# Designing a nanobody against a sugar PTS EIIA component

The target is the EIIA 2 component of a phosphoenolpyruvate-dependent sugar PTS family porter from Coriobacteriales.

Target sequence: MNAMAEVLKRENVQIVDACQDWKDAVHVAVQPLVDQGYVTAGYIDGIISNAEEYGPYFVIAPELALLHARPEQGVIRRQLAVSVVRAGIVFKEGAQPVHLLVTLAATDPDGHIEAMRTLATMFSDPASIRAIIDAKTPDEIYELFTRDI

Starting nanobody, numbered sequentially along the chain: QVQLVESGGGVVQPGRSLRLSCAASGSISIKFSMGWYRQAPGKQRELVASIAVKGGKTNYADSVKGRFTISRDNSKNTMYLQMNSLKPEDTAVYYCYALALAIDEDGWGVLGLYWGQGTQVTVSS

Structure prediction before any mutation:
Amino acid sequence: MNAMAEVLKRENVQIVDACQDWKDAVHVAVQPLVDQGYVTAGYIDGIISNAEEYGPYFVIAPELALLHARPEQGVIRRQLAVSVVRAGIVFKEGAQPVHLLVTLAATDPDGHIEAMRTLATMFSDPASIRAIIDAKTPDEIYELFTRDI
Amino acid sequence: QVQLVESGGGVVQPGRSLRLSCAASGSISIKFSMGWYRQAPGKQRELVASIAVKGGKTNYADSVKGRFTISRDNSKNTMYLQMNSLKPEDTAVYYCYALALAIDEDGWGVLGLYWGQGTQVTVSS
Repeated sequence: MNAMAEVLKRENVQIVDACQDWKDAVHVAVQPLVDQGYVTAGYIDGIISNAEEYGPYFVIAPELALLHARPEQGVIRRQLAVSVVRAGIVFKEGAQPVHLLVTLAATDPDGHIEAMRTLATMFSDPASIRAIIDAKTPDEIYELFTRDI
Repeated sequence: QVQLVESGGGVVQPGRSLRLSCAASGSISIKFSMGWYRQAPGKQRELVASIAVKGGKTNYADSVKGRFTISRDNSKNTMYLQMNSLKPEDTAVYYCYALALAIDEDGWGVLGLYWGQGTQVTVSS
């Protein structure tokens, strides 16, 4: 039973060719959730501000960023978004490019922590990350995210 | 608020050994994995070794397999890298890291990759 299948929607999975810089990448990755009313535009600002203050904490594995902030920074409703950036994004000078951005919006502390555990566990296998990055279509990405637990 | 402090670096001759330590401290956190990266001058930071907190599975770069051993001491919240048969190619700044969820007083967590300050290892005759 994959908890991601109950939250992630096909329309919130995208592939883009490139972004201008890491801040643009955050905007691109989170904007679908802003447009659909799951988060405010302030959530984007919160993620960027946290990264400017603490460094890019959300880069949690090679090629993977998990974009998240506290719910009072702009979460309205629980949701996920997934963006693959073909060209990759460098969040810190000298670091490997990130190609996979997962956005998490959570409304309560227990749900927030459990989502973090699930994602950290799912992405503990580098092959899972690689398979998603190499996918050719958003539907393929959706299936990889929501398939068998 | 997760803080990592490396120690044990130095200058050694080829064929000798060093042991690096990484002590973790800070706010309430859940650790998923820890490990070591290194960065030689003019090169990108590369993974050297990692260890999963749950289950203890280790991974090593091909260039260090058989020579380096990663381990943890959970009771002291410390991770080690035993580096044997050192070569000039091992010269780099070594950084410990942890993938951890830092949980604050309200029970909210920030999942992130946390880094130490780095410790220099120089292998030269």

All structures and effects come from computed models of the complex, not from measurement.

## CDR1 and its partner loops

If the binder undergoes S33->V/K54->D, its complex with the target is predicted to form more readily. Neither original residue makes a steady contact. In CDR1, V33 now packs against target A120 and S124, plausibly burying nonpolar surface, while D54 in CDR2 only grazes the oppositely charged target R117. Binder F32 also gains target M116. Neither mutation can be credited alone, and both enter the template, the best design so far, on which each new candidate is built.

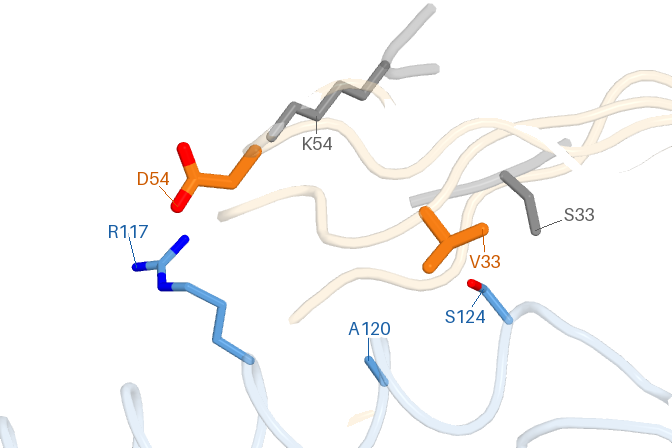
S33->V/K54->D beside target R117, A120 and S124, with old side chains gray, new ones orange and target residues blue. Only one of the repeated predictions is pictured each time, with dashes for its possible hydrogen bonds; a bond that most other predictions lack is treated as absent in the text.

In the V33->R/G112->Y candidate, the predicted interaction is roughly preserved. Arginine keeps the contact with target S124 but loses A120, while the CDR3 tyrosine packs against target Y57, which glycine hardly reaches. The template stays as it is.

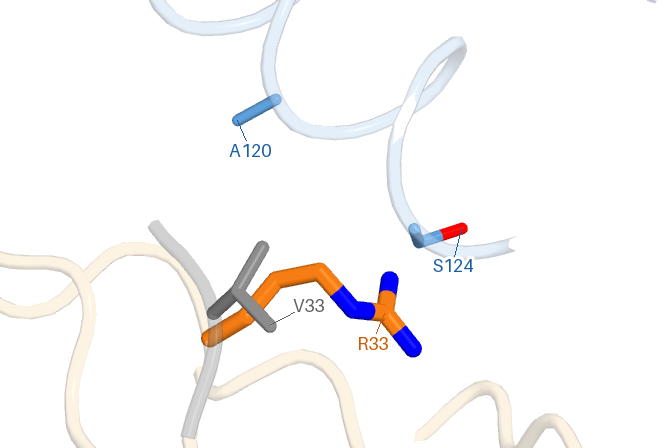
V33->R beside target A120 and S124.

Predicted affinity following F32->L/L113->F turns out lower. In the template, F32 lies against target helix residues M116, R117 and A120, and L113 in CDR3 rests on target I60. Both replacements are hydrophobic, so shape may matter here, but the candidate cannot be placed reliably enough to show the cause.

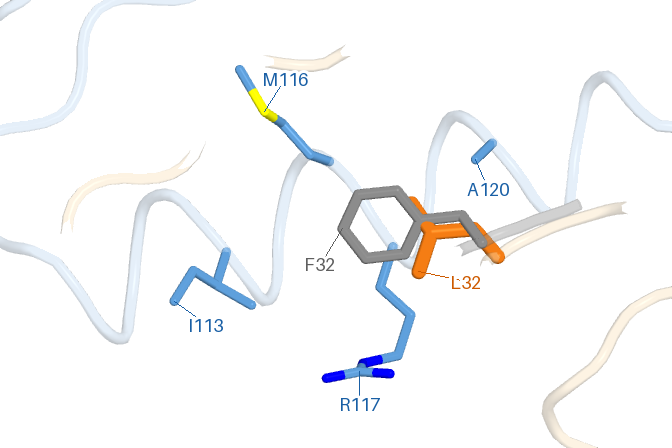
F32->L beside target I113, M116, R117 and A120.

## CDR3 around target Y57, H68 and H112

When K57->Q/L111->S is introduced into the template, predicted binding declines. Binder K57 only brushes target D125, whereas L111 packs against target I60 and M116 and forms a backbone hydrogen bond to H68. Lost hydrophobic packing is a plausible cause, though the mutations are not separated and the candidate's position is uncertain.

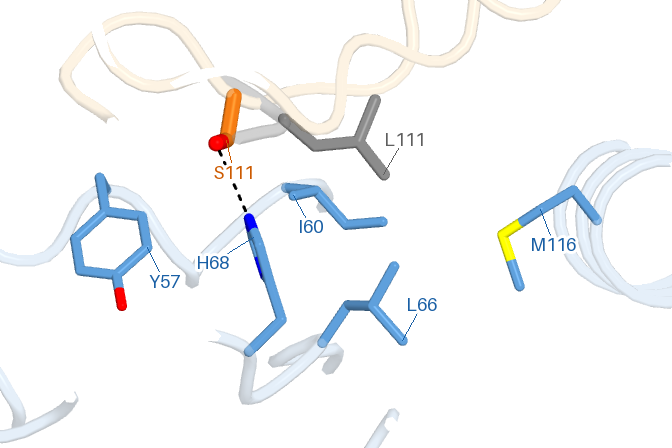
L111->S among target Y57, I60, L66, H68 and M116.

After L101->Y/G109->S, the binder is expected to bind more loosely. Its residue 101 trades a glancing contact with target I113 for packing on P109, and serine loses glycine's backbone hydrogen bond to target H112. The binder shifts, perhaps to accommodate the added bulk, and gives up packing on target A120, S124 and P62.

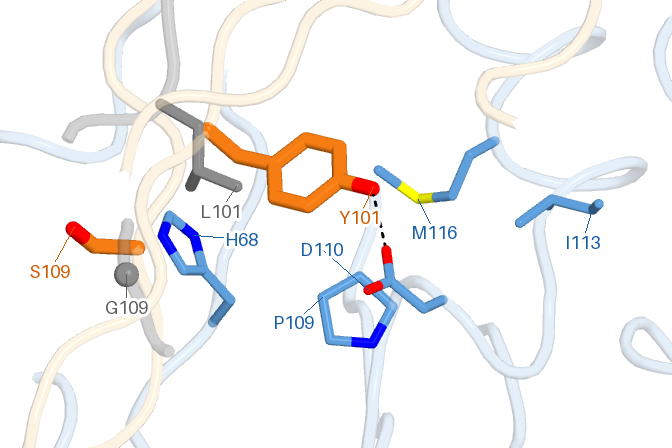
L101->Y/G109->S near target H68, P109, I113 and M116.

The complex with the G109->Y/L111->T candidate is modelled as about as tight as the template's, though the binder sits differently. Y109 leaves target H112, hydrogen-bonds to N50 and Q73, and packs against N50, Y57, A69 and R70. Binder T111 only skims target Y57, V59 and I60. The tyrosine's contacts may compensate for the leucine's lost packing. Neither mutation is kept.

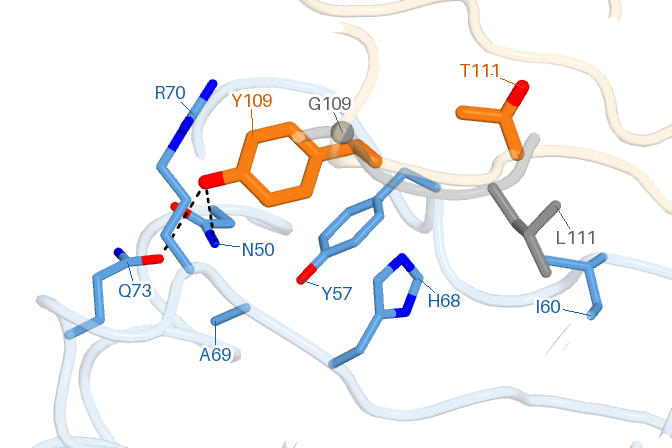
G109->Y/L111->T among target N50, Y57, I60, R70 and Q73.

If the binder undergoes I103->V, the complex is predicted to form about as readily. Isoleucine has only a marginal contact with target I113, so the shorter valine, which makes no steady contact, probably gives up little. The template is unchanged.

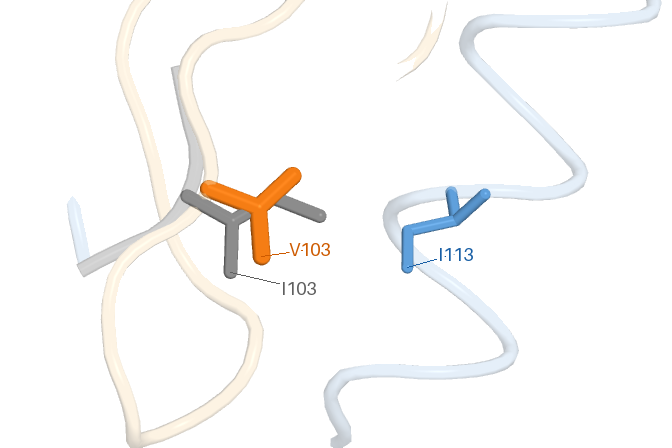
I103->V beside target I113.

In the G109->Q/L113->Q candidate, the predicted interaction is greatly weakened. The mutations replace the glycine whose backbone bonds to target H112 and put a polar amide in place of the leucine on target I60. Either could be costly, but the model settles on no reliable arrangement that would tell them apart.

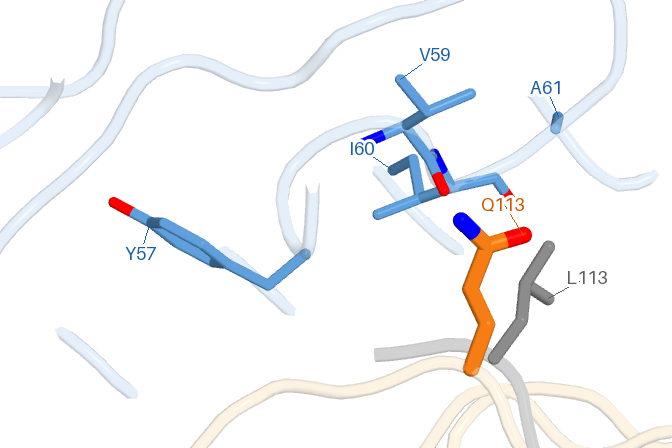
L113->Q, with the candidate laid onto the template's pose, near target Y57, V59, I60 and A61.

Predicted affinity following G112->Y alone turns out much higher, and this candidate becomes the template. Local contacts do not explain the gain, since tyrosine, like glycine, only grazes target Y57. Elsewhere, binder R45 gains a backbone hydrogen bond to target Q96, and binder S50 and N59 pack against target S124, although some other packing is lost. Replacing a flexible glycine may settle CDR3 and adjust how the binder sits. The comparison also suggests that V33->R cancels this benefit in the earlier pair.

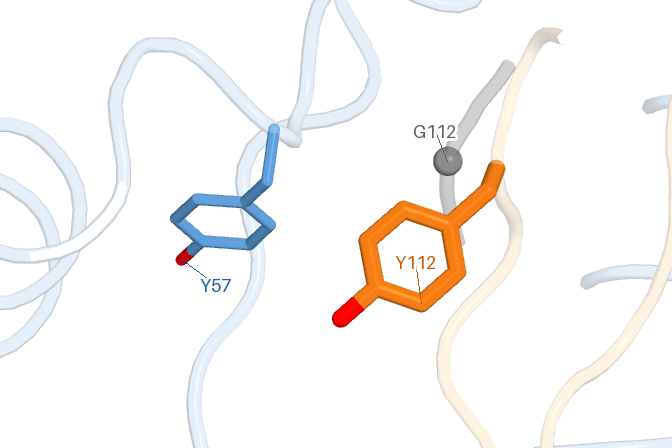
G112->Y beside target Y57.

## The patch around target I60 and A120

When L99->F is introduced into the template, predicted binding declines sharply. This CDR3 leucine spans target I60 and A120, and phenylalanine reaches A61 and F123 as well. However, binder Y37 loses target P62, and binder Q44 and R45 lose their contacts with target Q96. The larger ring may wedge the framework away, so extra local packing need not improve the whole interface.

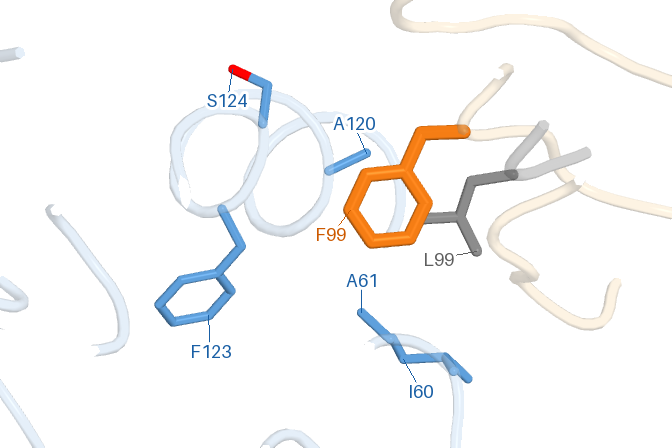
L99->F among target I60, A61, A120 and F123.

After K57->M/L99->W, the binder is expected to bind far more loosely. Methionine loses only lysine's faint contact with target I149. Tryptophan reaches the same target residues as phenylalanine, and the same framework contacts with target P62 and Q96 disappear. The repetition points to bulk at binder position 99, although K57->M may contribute.

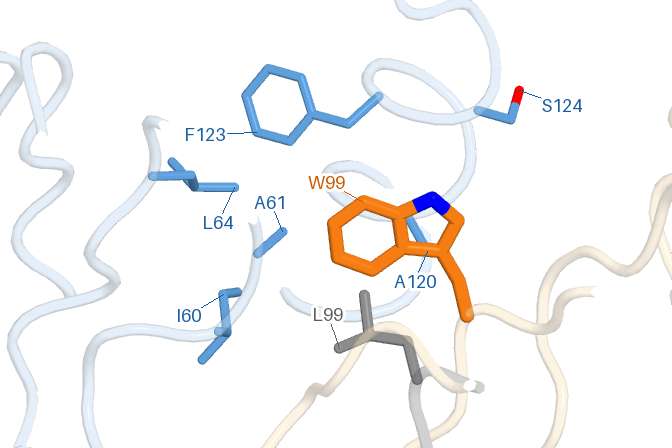
L99->W among target I60, A61, L64, A120 and F123.

The complex with the Y112->F/L113->F candidate is modelled as much less tight than the template's. Binder F112 lacks tyrosine's hydroxyl and its slight contact with target Y57, while F113 keeps target I60 but loses A61. The contacts with target Q96 and S124 gained with G112->Y also vanish. Either mutation could be responsible.

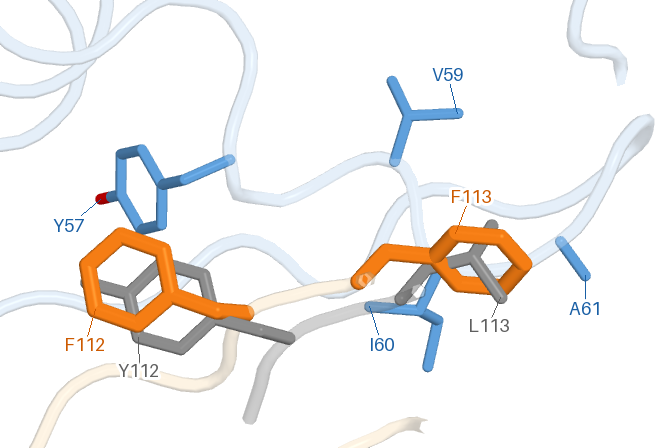
Y112->F/L113->F beside target Y57, V59, I60 and A61.

## The CDRs along target P109 to S124

If the binder undergoes G55->K/I103->V, its complex is predicted to form more readily, and both mutations join the template. The contacts offer no explanation: binder residue 55 has no steady partner before or after, and valine only brushes target I113, against which isoleucine packs in this background. I103->V alone is neutral on the earlier template, which hints at a role for the lysine without establishing one.

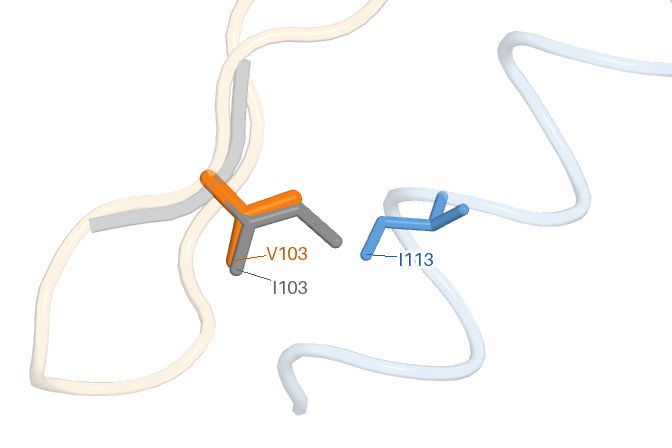
I103->V next to target I113.

In the S50->Y/W108->Y candidate, the predicted interaction is greatly weakened. Binder Y50 packs on target S124 and D125 but lacks serine's hydrogen bond to the S124 backbone. Binder Y108 retains tryptophan's packing on target R70, P71, D108, P109 and H112, but loses A106 and exchanges a hydrogen bond to H112 for one to the T107 backbone. Both sites lose a specific polar contact, and either may account for the decline.

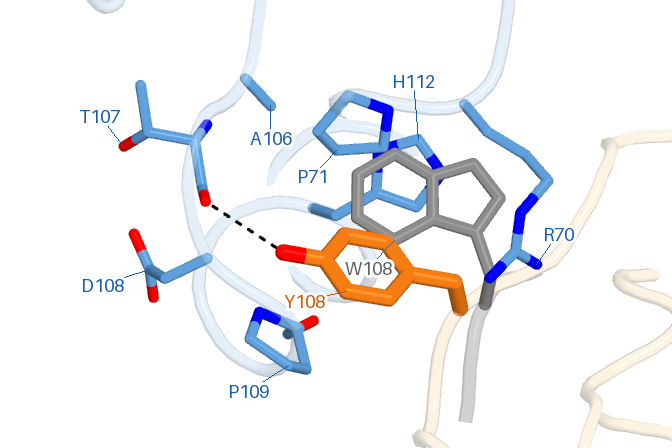
W108->Y among target R70, P71, A106, T107, P109 and H112.

Predicted affinity following L99->M/L113->P turns out much lower. Methionine keeps leucine's partners, target I60 and A120, while proline holds target I60 but loses A61. These modest changes, accompanied by contacts gained elsewhere, hardly explain so large a drop. Proline may constrain the CDR3 backbone unfavorably, or the flexible methionine may fit less well.

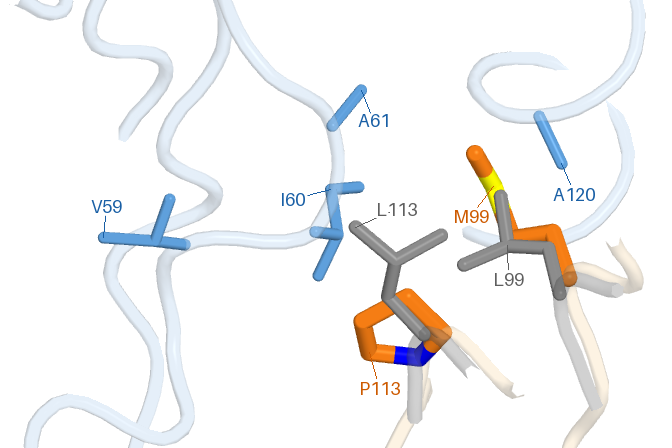
L99->M/L113->P beside target V59, I60, A61 and A120.

When A52->Y is introduced into the template, predicted binding declines. Alanine scarcely meets target T121, whereas tyrosine packs against it and hydrogen-bonds to its backbone. The added contacts do not explain the result, though fitting a large ring here may cost more than it returns.

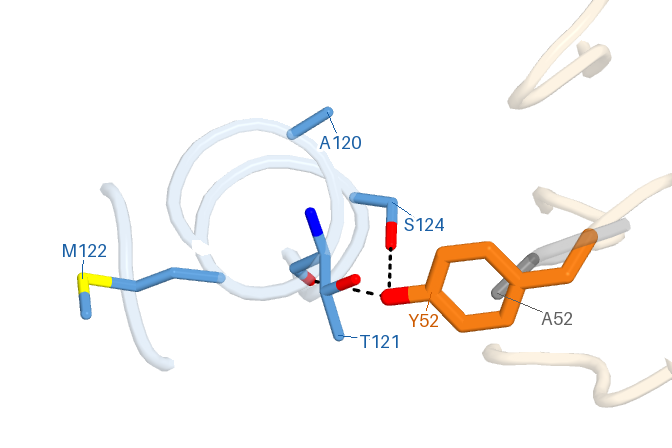
A52->Y beside target A120, T121, M122 and S124.

After F32->Q, the binder is expected to bind about as before, and the template keeps F32. The ring's packing on target M116, R117 and A120 gives way to light contact with the latter two, while binder V103 gains packing on target I113. An aromatic residue therefore seems dispensable here, which cautions against blaming the lost ring for the F32->L/L113->F result.

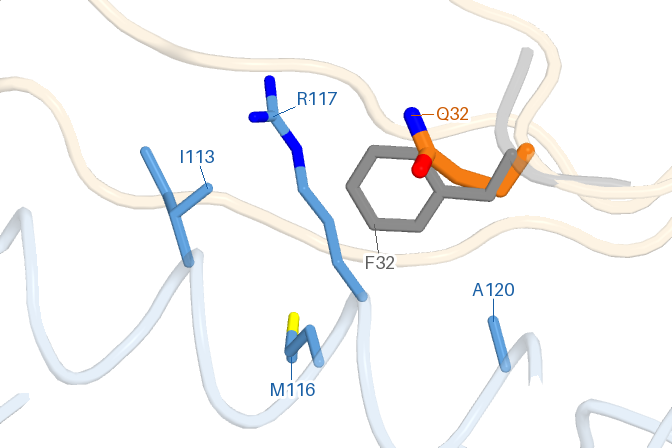
F32->Q beside target I113, M116, R117 and A120.

The complex with the L99->F/W108->N candidate is modelled as far less tight than the template's. The small, polar asparagine keeps none of tryptophan's contacts, and F99 merely grazes target L66. The binder shifts, losing hydrogen bonds to target Q96 and S124. Because L99->F alone is already very unfavorable, the cost of removing tryptophan cannot be separated out.

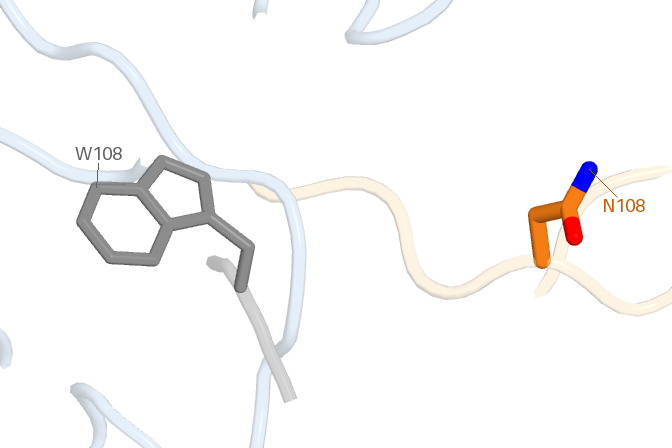
W108->N, with the template binder laid onto the new pose and no target residue close enough to draw.

## The interface as a whole

The best design carries S33->V/K54->D/G55->K/I103->V/G112->Y. It is predicted to bind far better than the starting nanobody, with a confidently modelled interface.

Final sequence: QVQLVESGGGVVQPGRSLRLSCAASGSISIKFVMGWYRQAPGKQRELVASIAVDKGKTNYADSVKGRFTISRDNSKNTMYLQMNSLKPEDTAVYYCYALALAVDEDGWGVLYLYWGQGTQVTVSS

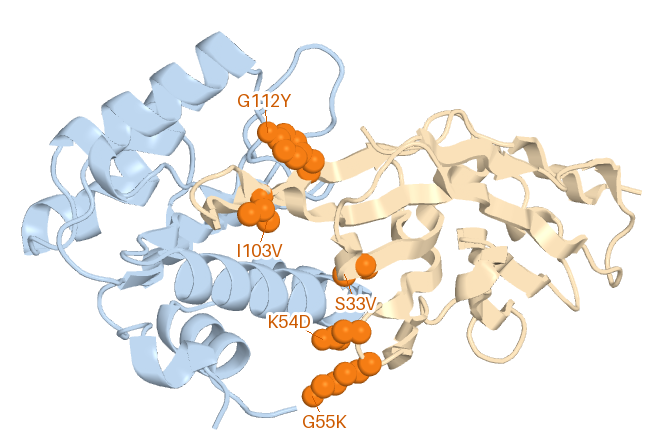
The final complex, with the target pale blue, the binder pale orange and side chains that differ from the start as orange spheres.

The predictions favor a binder whose CDR3 covers two target surfaces. Binder L99, L111 and L113 supply aliphatic packing around target I60. Binder W108 lies among target R70, P71, P109 and H112, supported by salt bridges from binder D104 and D106 to R70 and a backbone hydrogen bond from binder G109 to H112. Of these binder positions, only 99 is tested alone, and the aspartates are never varied.

Around this core, the favored binder has a compact hydrophobic V33 against target A120 and S124, small polar S50 and N59 hydrogen-bonding to target S124, and a small A52. Its framework lies against target P62 and Q96. Tyrosine at binder position 112 gives the clearest single gain despite little direct contact, while position 32 tolerates glutamine and 103 accepts valine.

The predictions disfavor aromatic bulk at binder positions 99 and 52, even when it adds contacts. Paired mutations also argue, less directly, against replacing binder L113 or W108 and against arginine at 33. New packing appears worthwhile only if the rest of the binder stays seated on the target.